Student: The target is a bacterial STAS domain-containing protein: MLFIWFPFSNDVNNNSSILFGLFDEFLWVRCSGRGSFANSPTVKSLGDDYIASGGRLIVIDLETCSGIDSTFMGTLAGLSRRLLPIGGSVQIASPSERCLSALESLGLDALLSIEPPTAPWRGKVEQIRAALGTENAPSVHLDAKEQTLHVLNSHLTLSEMSEENEEKFRNVTDCLKEELERQNDQ

The starting design is a nanobody, numbered sequentially rather than by an antibody scheme: QVQLVESGGGLVQPGGSLRLSCAASGRNFFLYEMNWVRQPPGKGLEWVSGISAIDGSTTYADSVEGRFTIIRDNDKKMVYLQMTSLKTEDTAVYYCARTSILDGKMDYEGQGTQVTVSS

Predicted structure:
Amino acid sequence: MLFIWFPFSNDVNNNSSILFGLFDEFLWVRCSGRGSFANSPTVKSLGDDYIASGGRLIVIDLETCSGIDSTFMGTLAGLSRRLLPIGGSVQIASPSERCLSALESLGLDALLSIEPPTAPWRGKVEQIRAALGTENAPSVHLDAKEQTLHVLNSHLTLSEMSEENEEKFRNVTDCLKEELERQNDQ
Amino acid sequence: QVQLVESGGGLVQPGGSLRLSCAASGRNFFLYEMNWVRQPPGKGLEWVSGISAIDGSTTYADSVEGRFTIIRDNDKKMVYLQMTSLKTEDTAVYYCARTSILDGKMDYEGQGTQVTVSS
Repeated sequence: MLFIWFPFSNDVNNNSSILFGLFDEFLWVRCSGRGSFANSPTVKSLGDDYIASGGRLIVIDLETCSGIDSTFMGTLAGLSRRLLPIGGSVQIASPSERCLSALESLGLDALLSIEPPTAPWRGKVEQIRAALGTENAPSVHLDAKEQTLHVLNSHLTLSEMSEENEEKFRNVTDCLKEELERQNDQ
Repeated sequence: QVQLVESGGGLVQPGGSLRLSCAASGRNFFLYEMNWVRQPPGKGLEWVSGISAIDGSTTYADSVEGRFTIIRDNDKKMVYLQMTSLKTEDTAVYYCARTSILDGKMDYEGQGTQVTVSS
């Protein structure tokens, strides 16, 4: 009955964290460890607040990110879809070969600006990272229905990008819709 | 409730190989990241490896990286752990565990499968 351990978070010396900073021309979000369904609501919340305040440029720093899942990538895609029509963008800084391959596998290299050569942060990355605080972004706690909807919307966004993505995610989006119906019956 | 059934353990010499299998049941298999965890004799549970529900991304504990490979077959609802270069410290009961992508809780319900690495 009582599951008092969560060994994944401690066993690998790779504590996931989300650090951020507001700069004059952009929001910088640094993901260390894994970017996933667990911390993508936090990234979404940071992005939502920034866009609502009039911000237009979100930079996702993946230098110390060990991997990203499709919910995290769908979250970035969703932010980009909101920013592009108003002249903004989501940019990726310092992705590993693994993270870059993950982004490309879902076609996000067409929607995100990966390592753009003409960005206001070019030549300043170490200065930006040094200026980030050590305090993690406030964790967003979604209830079961909110989390189900978050994961569903992330994958619907990816599915709308191509027929290949739609086929890839059909089973998971079907499961999420059924789960949401079950949650509404309660 | 989903039932997880582990198999494939056994006695093997150091340097040997084994492949563990996990058969999952239940309609919501696609909503779970799948994991292997293990319990060495007289010790607590430790996480070994995980694999994403959808994109197949994998993670490994430092102690097994490069030696173990986690594999997921969504059509068959199977998870595997291919183990190579086994060491005596790999001796443990291995459990298949799942993490809900909706609430992050990890659980395991199987009896596990015993792996013994001994000369």

How does it sit?

Tutor: The structures are computed rather than measured, so every effect on binding is a prediction too. The nanobody's Phe30, Leu31, Ile54 and Leu102 lie against a helical surface that includes target Thr148, His155, Val172 and Cys175. Its Glu33 and Ile101 meet target Phe37, on a loop, and Glu33 also forms a salt bridge with target Arg34. Its Trp47 and Asp107 rest against the target's N-terminal stretch.

Student: What does the nanobody's first step, p.Glu33Tyr/p.Leu102Pro, do?

Tutor: Glu33 pairs with target Arg34, and Leu102 touches target Gln147, Thr148 and Glu179. The step is predicted to be severely damaging and is dropped. No reliable pose emerges. The lost charge or proline's backbone constraint could each be responsible.

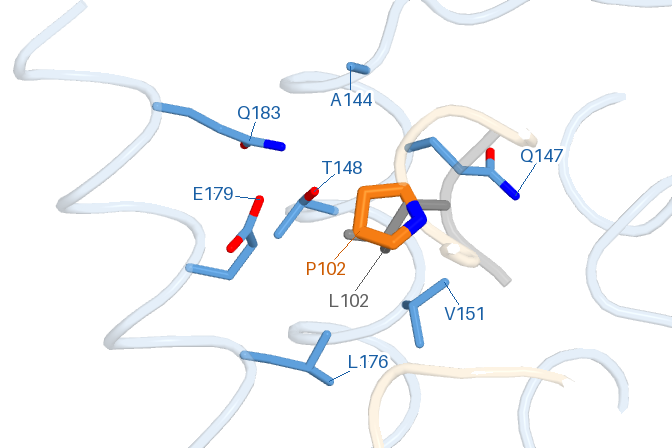
Nanobody p.Leu102Pro is shown near target Gln147, Thr148 and Glu179, with the old side chain gray, the new one orange and target residues blue. Only one of the repeated predictions is pictured each time, with dashes for its possible hydrogen bonds; only those that persist from model to model count as bonds in the text.

Student: What about p.Arg27Ile?

Tutor: Arg27 forms a salt bridge with target Glu178 but lies near target Arg182. The mutation is predicted to be tolerated, without benefit, so arginine stays. Isoleucine finds no lasting partner; perhaps losing both attraction and repulsion evens out.

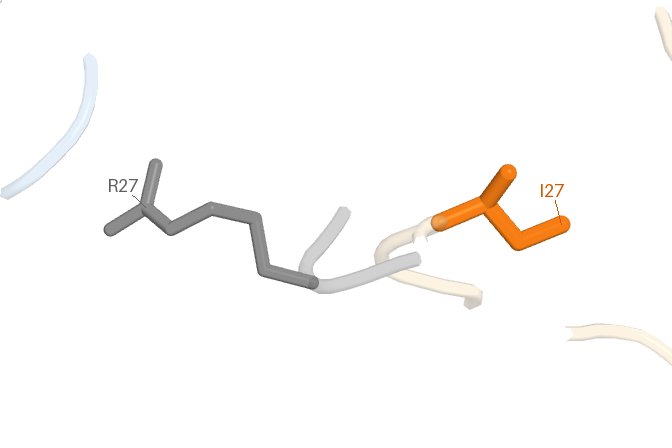
Nanobody p.Arg27Ile is shown with the old binder overlaid on the new pose and no target residue close enough to draw.

Student: And p.Phe30Leu?

Tutor: Phe30 rests on target Asn171 and Cys175. The mutation is predicted to boost binding, giving the best design so far. Leu30 touches target Asn171 and Val172, while nanobody Asn28 gains a hydrogen bond to target Glu179 and nanobody Arg27 leans on target Arg182. A smaller hydrophobic side chain may let the loop settle against the helix.

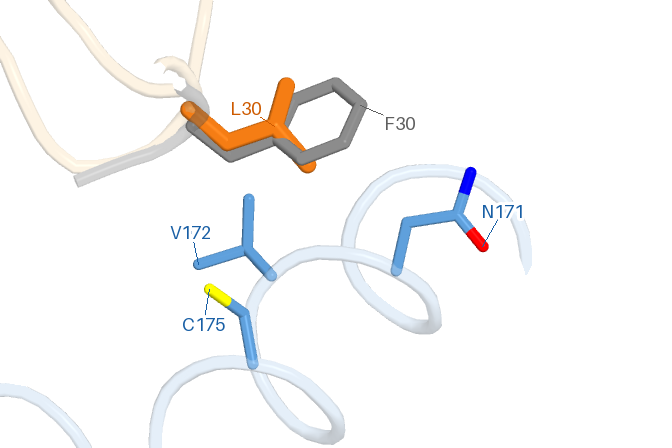
Nanobody p.Phe30Leu is shown beside target Asn171, Val172 and Cys175.

Student: With Leu30 in place, how does p.Leu31Gly/p.Ile101Pro fare?

Tutor: Leu31 touches target Cys175 and Leu176. Ile101 touches target Phe37, and its backbone hydrogen-bonds to target Gln147. The predicted effect is strongly negative, so neither mutation stays. The pose becomes uncertain. Glycine removes a hydrophobic side chain and proline removes a backbone hydrogen-bond donor; either might matter.

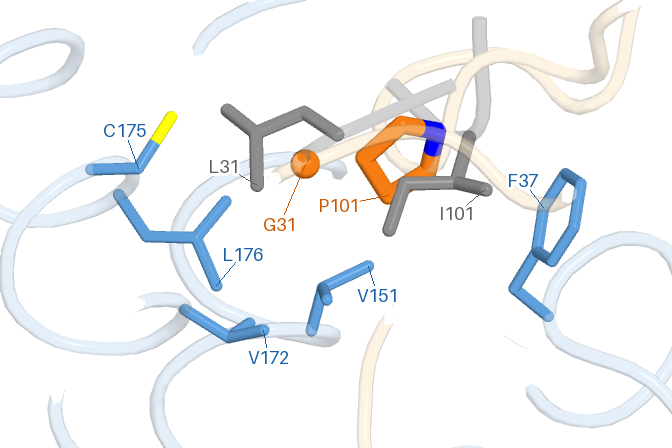
Nanobody p.Leu31Gly/p.Ile101Pro is shown with target Phe37, Cys175 and Leu176.

Student: What happens with p.Gly104Phe?

Tutor: Gly104 only grazes target Phe37. The mutation is predicted to be advantageous and is carried forward. The pose shifts, and the new ring lies against target Phe37, Ala38 and Gln147, plausibly covering surface that glycine leaves bare.

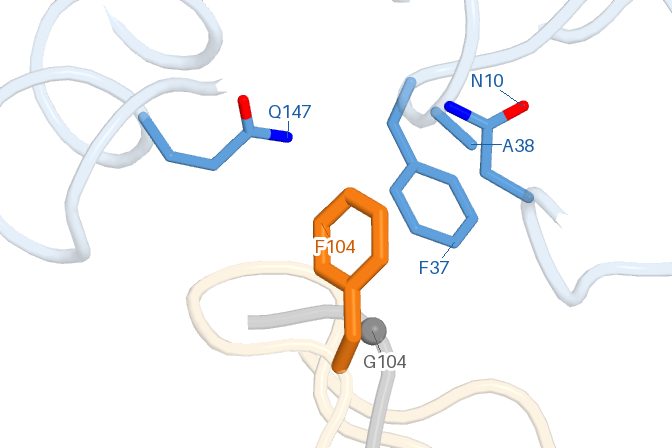
Nanobody p.Gly104Phe is shown with target Phe37, Ala38 and Gln147.

Student: And p.Glu33Tyr/p.Leu102Ala?

Tutor: Glu33 now touches target Phe8 and Phe37 besides pairing with Arg34, and Leu102 meets target Thr148 and Glu179. This variant is much less likely to bind, by the model, and is set aside. In a shifted pose, Tyr33 keeps only target Phe8, Ala102 meets target Ala144, and nanobody Asp55 nears the like-charged target Asp69. Losing the Arg34 salt bridge and leucine's bulk may both contribute.

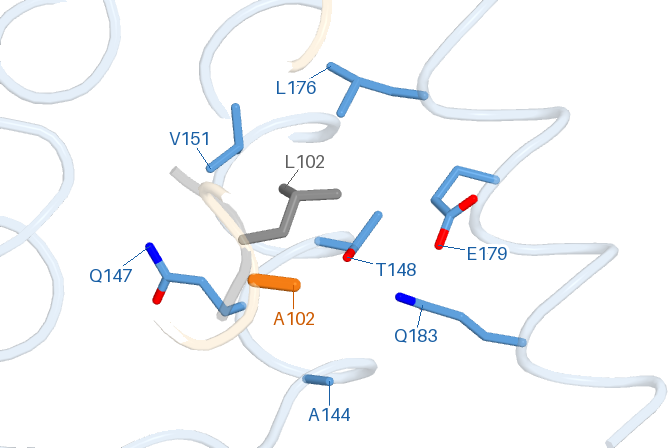
Nanobody p.Leu102Ala is shown near target Ala144, Thr148 and Glu179.

Student: What does p.Ile51Phe do?

Tutor: Ile51 just brushes target Phe8. The predicted effect is neutral, and isoleucine stays. Phe51 has no persistent target contact, although the pose moves and nanobody Glu65 gains a salt bridge with target Arg98. Position 51 seems to contribute little directly.

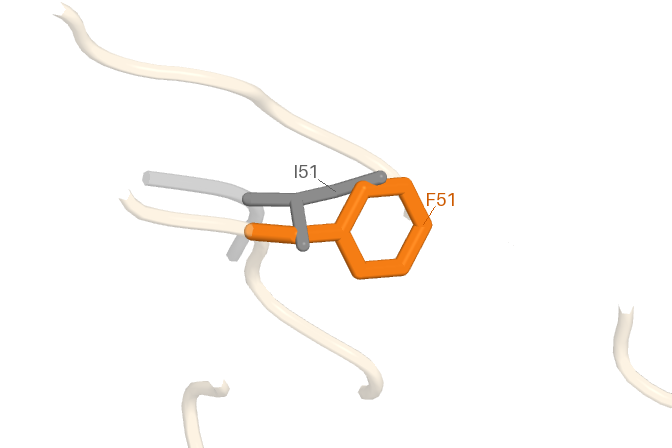
Nanobody p.Ile51Phe is shown with no target residue near enough to draw.

Student: How about p.Asp103Leu?

Tutor: Asp103 scarcely reaches target Ala144. The mutation is predicted to diminish binding and is not kept. Yet Leu103 settles on that alanine, and nanobody Leu102 gains contact with target Gln147, so the contacts do not explain the loss.

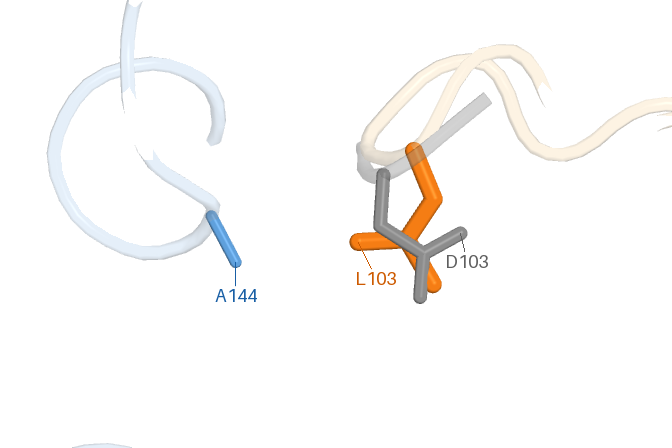
Nanobody p.Asp103Leu is shown beside target Ala144.

Student: What does p.Leu102Ala do alone?

Tutor: Leu102 lies against target Thr148 and Glu179. Shortening it is expected to hurt badly, so leucine stays. Ala102 still touches target Thr148 and hydrogen-bonds to it through the backbone, but no longer reaches Glu179. Nanobody Asn28 also loses target Cys175. Backbone bonding apparently cannot replace a larger hydrophobic side chain against these helices.

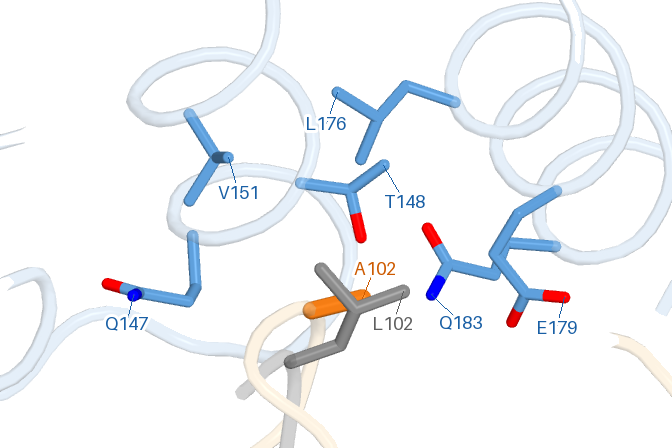
Nanobody p.Leu102Ala is shown with target Thr148, Val151, Leu176 and Glu179.

Student: And p.Thr58Val?

Tutor: Thr58 hydrogen-bonds through its backbone to target Arg98. Valine is predicted to be tolerated, but brings no gain and is not adopted. It only skims that arginine, while nanobody Trp47 picks up target Asn10. The hydrogen bond may be worth little, or its loss may be offset.

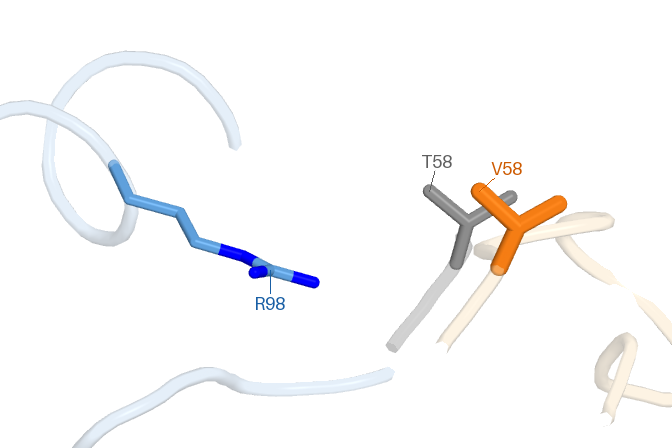
Nanobody p.Thr58Val is shown beside target Arg98.

Student: What comes of p.Asn35Tyr/p.Ser57Asp?

Tutor: Asn35 has marginal contact with target Phe6, and Ser57 has no steady partner. Together the mutations are predicted to boost binding, and both enter the best design so far. Tyr35 rests on target Phe8, Asp57 grazes target Ile68 and Arg98, and nanobody Arg27 gains a salt bridge with target Glu179. Aromatic packing or a negative charge near target Arg98 could help, but their shares cannot be separated.

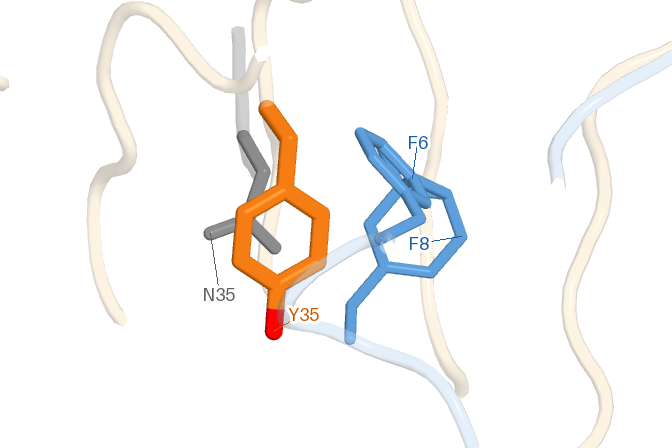
Nanobody p.Asn35Tyr is shown with target Phe6 and Phe8.

Student: And p.Ile54Ser/p.Ile101Val?

Tutor: Ile54 sits against target His155, Phe169 and Val172, while Ile101 engages target Phe37 and Gln147. The pair is predicted to be very damaging and is discarded. Ser54 hydrogen-bonds to target Ser70 and His155 and still touches Phe169 and Val172; Val101 keeps isoleucine's partners. Both side chains shrink, so thinner hydrophobic packing may outweigh the new bonds, though neither mutation is isolated.

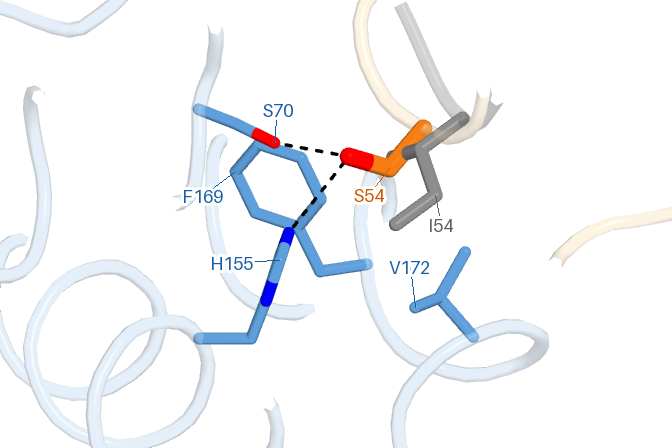
Nanobody p.Ile54Ser is shown among target Ser70, His155, Phe169 and Val172.

Student: How does p.Met106Leu fare?

Tutor: Met106 touches target Ser9. The variant is about as likely to bind, by the model, so methionine remains. The pose shifts, with Leu106 on target Phe6 and Phe8 and nanobody Leu45 also reaching that Phe8. This looks like an even trade along the target's N-terminal loop.

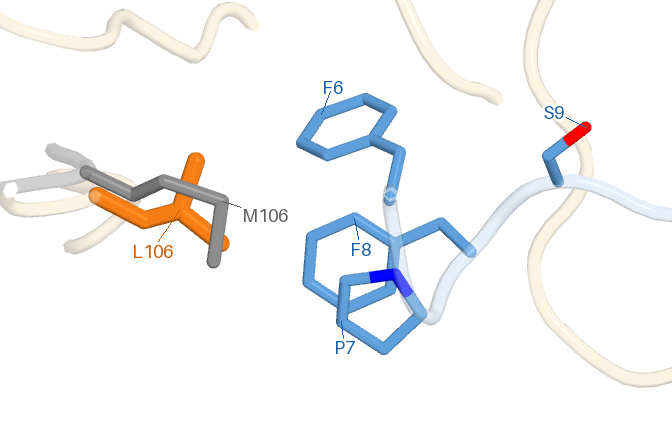
Nanobody p.Met106Leu is shown with target Phe6, Pro7, Phe8 and Ser9.

Student: What about p.Ile101Leu/p.Asp103Gly?

Tutor: Ile101 contacts target Phe37 and Gln147, and Asp103 brushes target Ala144. The predicted effect is strongly negative, and both mutations are dropped. Leu101 keeps the same partners and Gly103 has no stable contact, so the contacts explain little. Losing isoleucine's shape or adding glycine's flexibility might unsettle the loop.

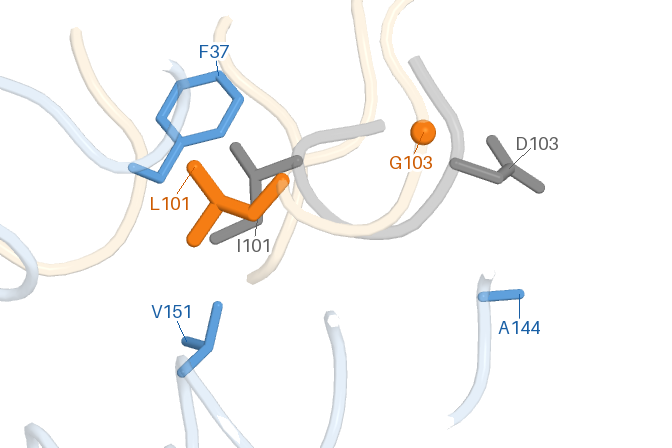
Nanobody p.Ile101Leu/p.Asp103Gly is shown with target Phe37, Ala144 and Val151.

Student: And p.Phe104Asn?

Tutor: Phe104 covers target Phe37, Ala38 and Gln147. The mutation is expected to hurt, so phenylalanine stays. Asn104 retains only target Phe37. Together with the glycine comparison, this suggests that the site rewards a broad hydrophobic side chain.

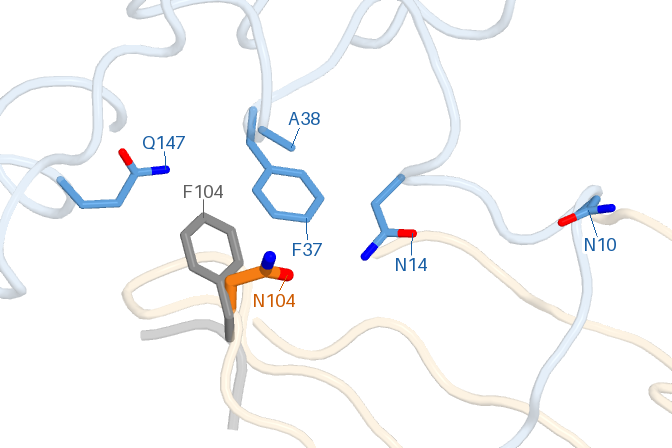
Nanobody p.Phe104Asn is shown beside target Phe37, Ala38 and Gln147.

Student: What does p.Leu102Ala do now that Tyr35 and Asp57 are present?

Tutor: Here Leu102 touches target Thr148, Val151 and Leu176. Alanine is predicted to diminish binding, less severely than before, and is again rejected. It keeps only target Thr148, adding backbone hydrogen bonds to it. Nanobody Ile101 now reaches target Val151, which may partly make up for the missing bulk.

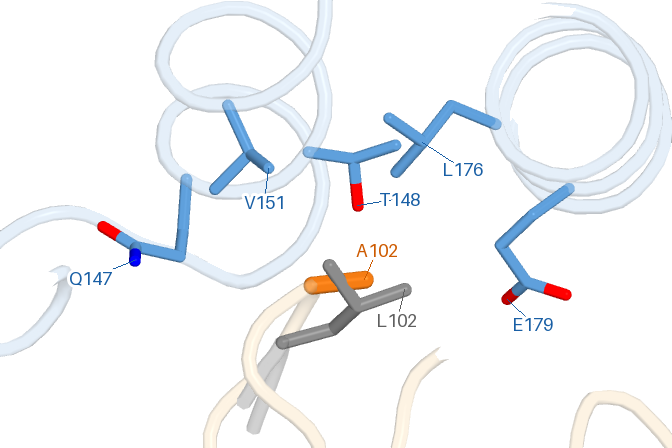
Nanobody p.Leu102Ala is shown among target Thr148, Val151 and Leu176.

Student: What happens with p.Ser52Lys?

Tutor: Ser52 makes only glancing contact with target Arg34. The mutation is predicted to be damaging, and serine stays. Lys52 puts a positive charge beside that arginine, and nanobody Glu33 loses its salt bridge to it. Repulsion probably disrupts the pairing.

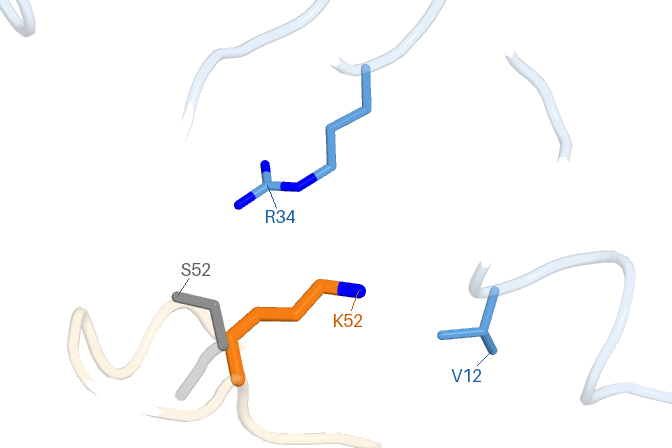
Nanobody p.Ser52Lys is shown with target Val12 and Arg34.

Student: And p.Met106Phe?

Tutor: Met106 still rests on target Ser9. The mutation is expected neither to help nor to hurt, and is not kept. Phe106 makes no consistent target contact. As with leucine, the result suggests that little depends on this side chain's contacts.

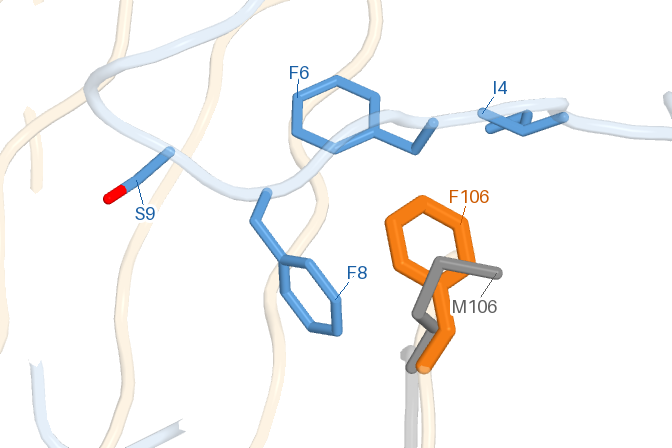
Nanobody p.Met106Phe is shown near target Ile4, Phe6, Phe8 and Ser9.

Student: Which design is best overall?

Tutor: The one carrying p.Phe30Leu/p.Asn35Tyr/p.Ser57Asp/p.Gly104Phe. By the model, it is far more likely to bind than the starting design, and its interface is predicted with confidence. Its sequence is: QVQLVESGGGLVQPGGSLRLSCAASGRNFLLYEMYWVRQPPGKGLEWVSGISAIDGDTTYADSVEGRFTIIRDNDKKMVYLQMTSLKTEDTAVYYCARTSILDFKMDYEGQGTQVTVSS

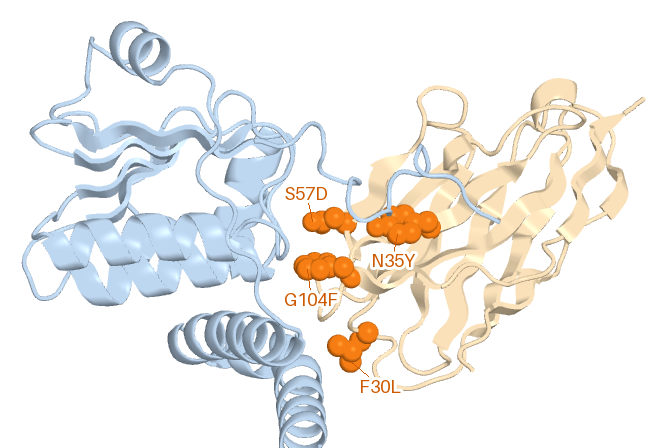
The whole complex is shown with the target pale blue, the nanobody pale orange and side chains that differ from the start as orange spheres.

Student: So what does this target want from a binder?

Tutor: The predictions favor well-fitted aliphatic side chains against its helices. The clearest case is nanobody Leu102, on target Thr148, Val151 and Leu176. Leucine is also preferred to phenylalanine at nanobody position 30. Nanobody Leu31 and Ile54 share that surface, though the evidence for them comes only from paired mutations.

Around target Phe37, the predictions favor a ring at nanobody position 104, alongside Ile101. They also favor nanobody Tyr35 and Asp57 as a pair, with the tyrosine on target Phe8, and appear to favor an acidic residue at nanobody position 33, facing target Arg34. Nanobody positions 27, 51, 58 and 106 tolerate the replacements tried.

In the binder, the predictions argue against shrinking Leu102 or Phe104, replacing Asp103 with leucine, and adding positive charge near target Arg34. Proline or glycine in the contact loops is suspect too, although each is introduced only alongside another mutation. New hydrogen bonds are no assurance of better predicted binding when they come at the cost of hydrophobic bulk.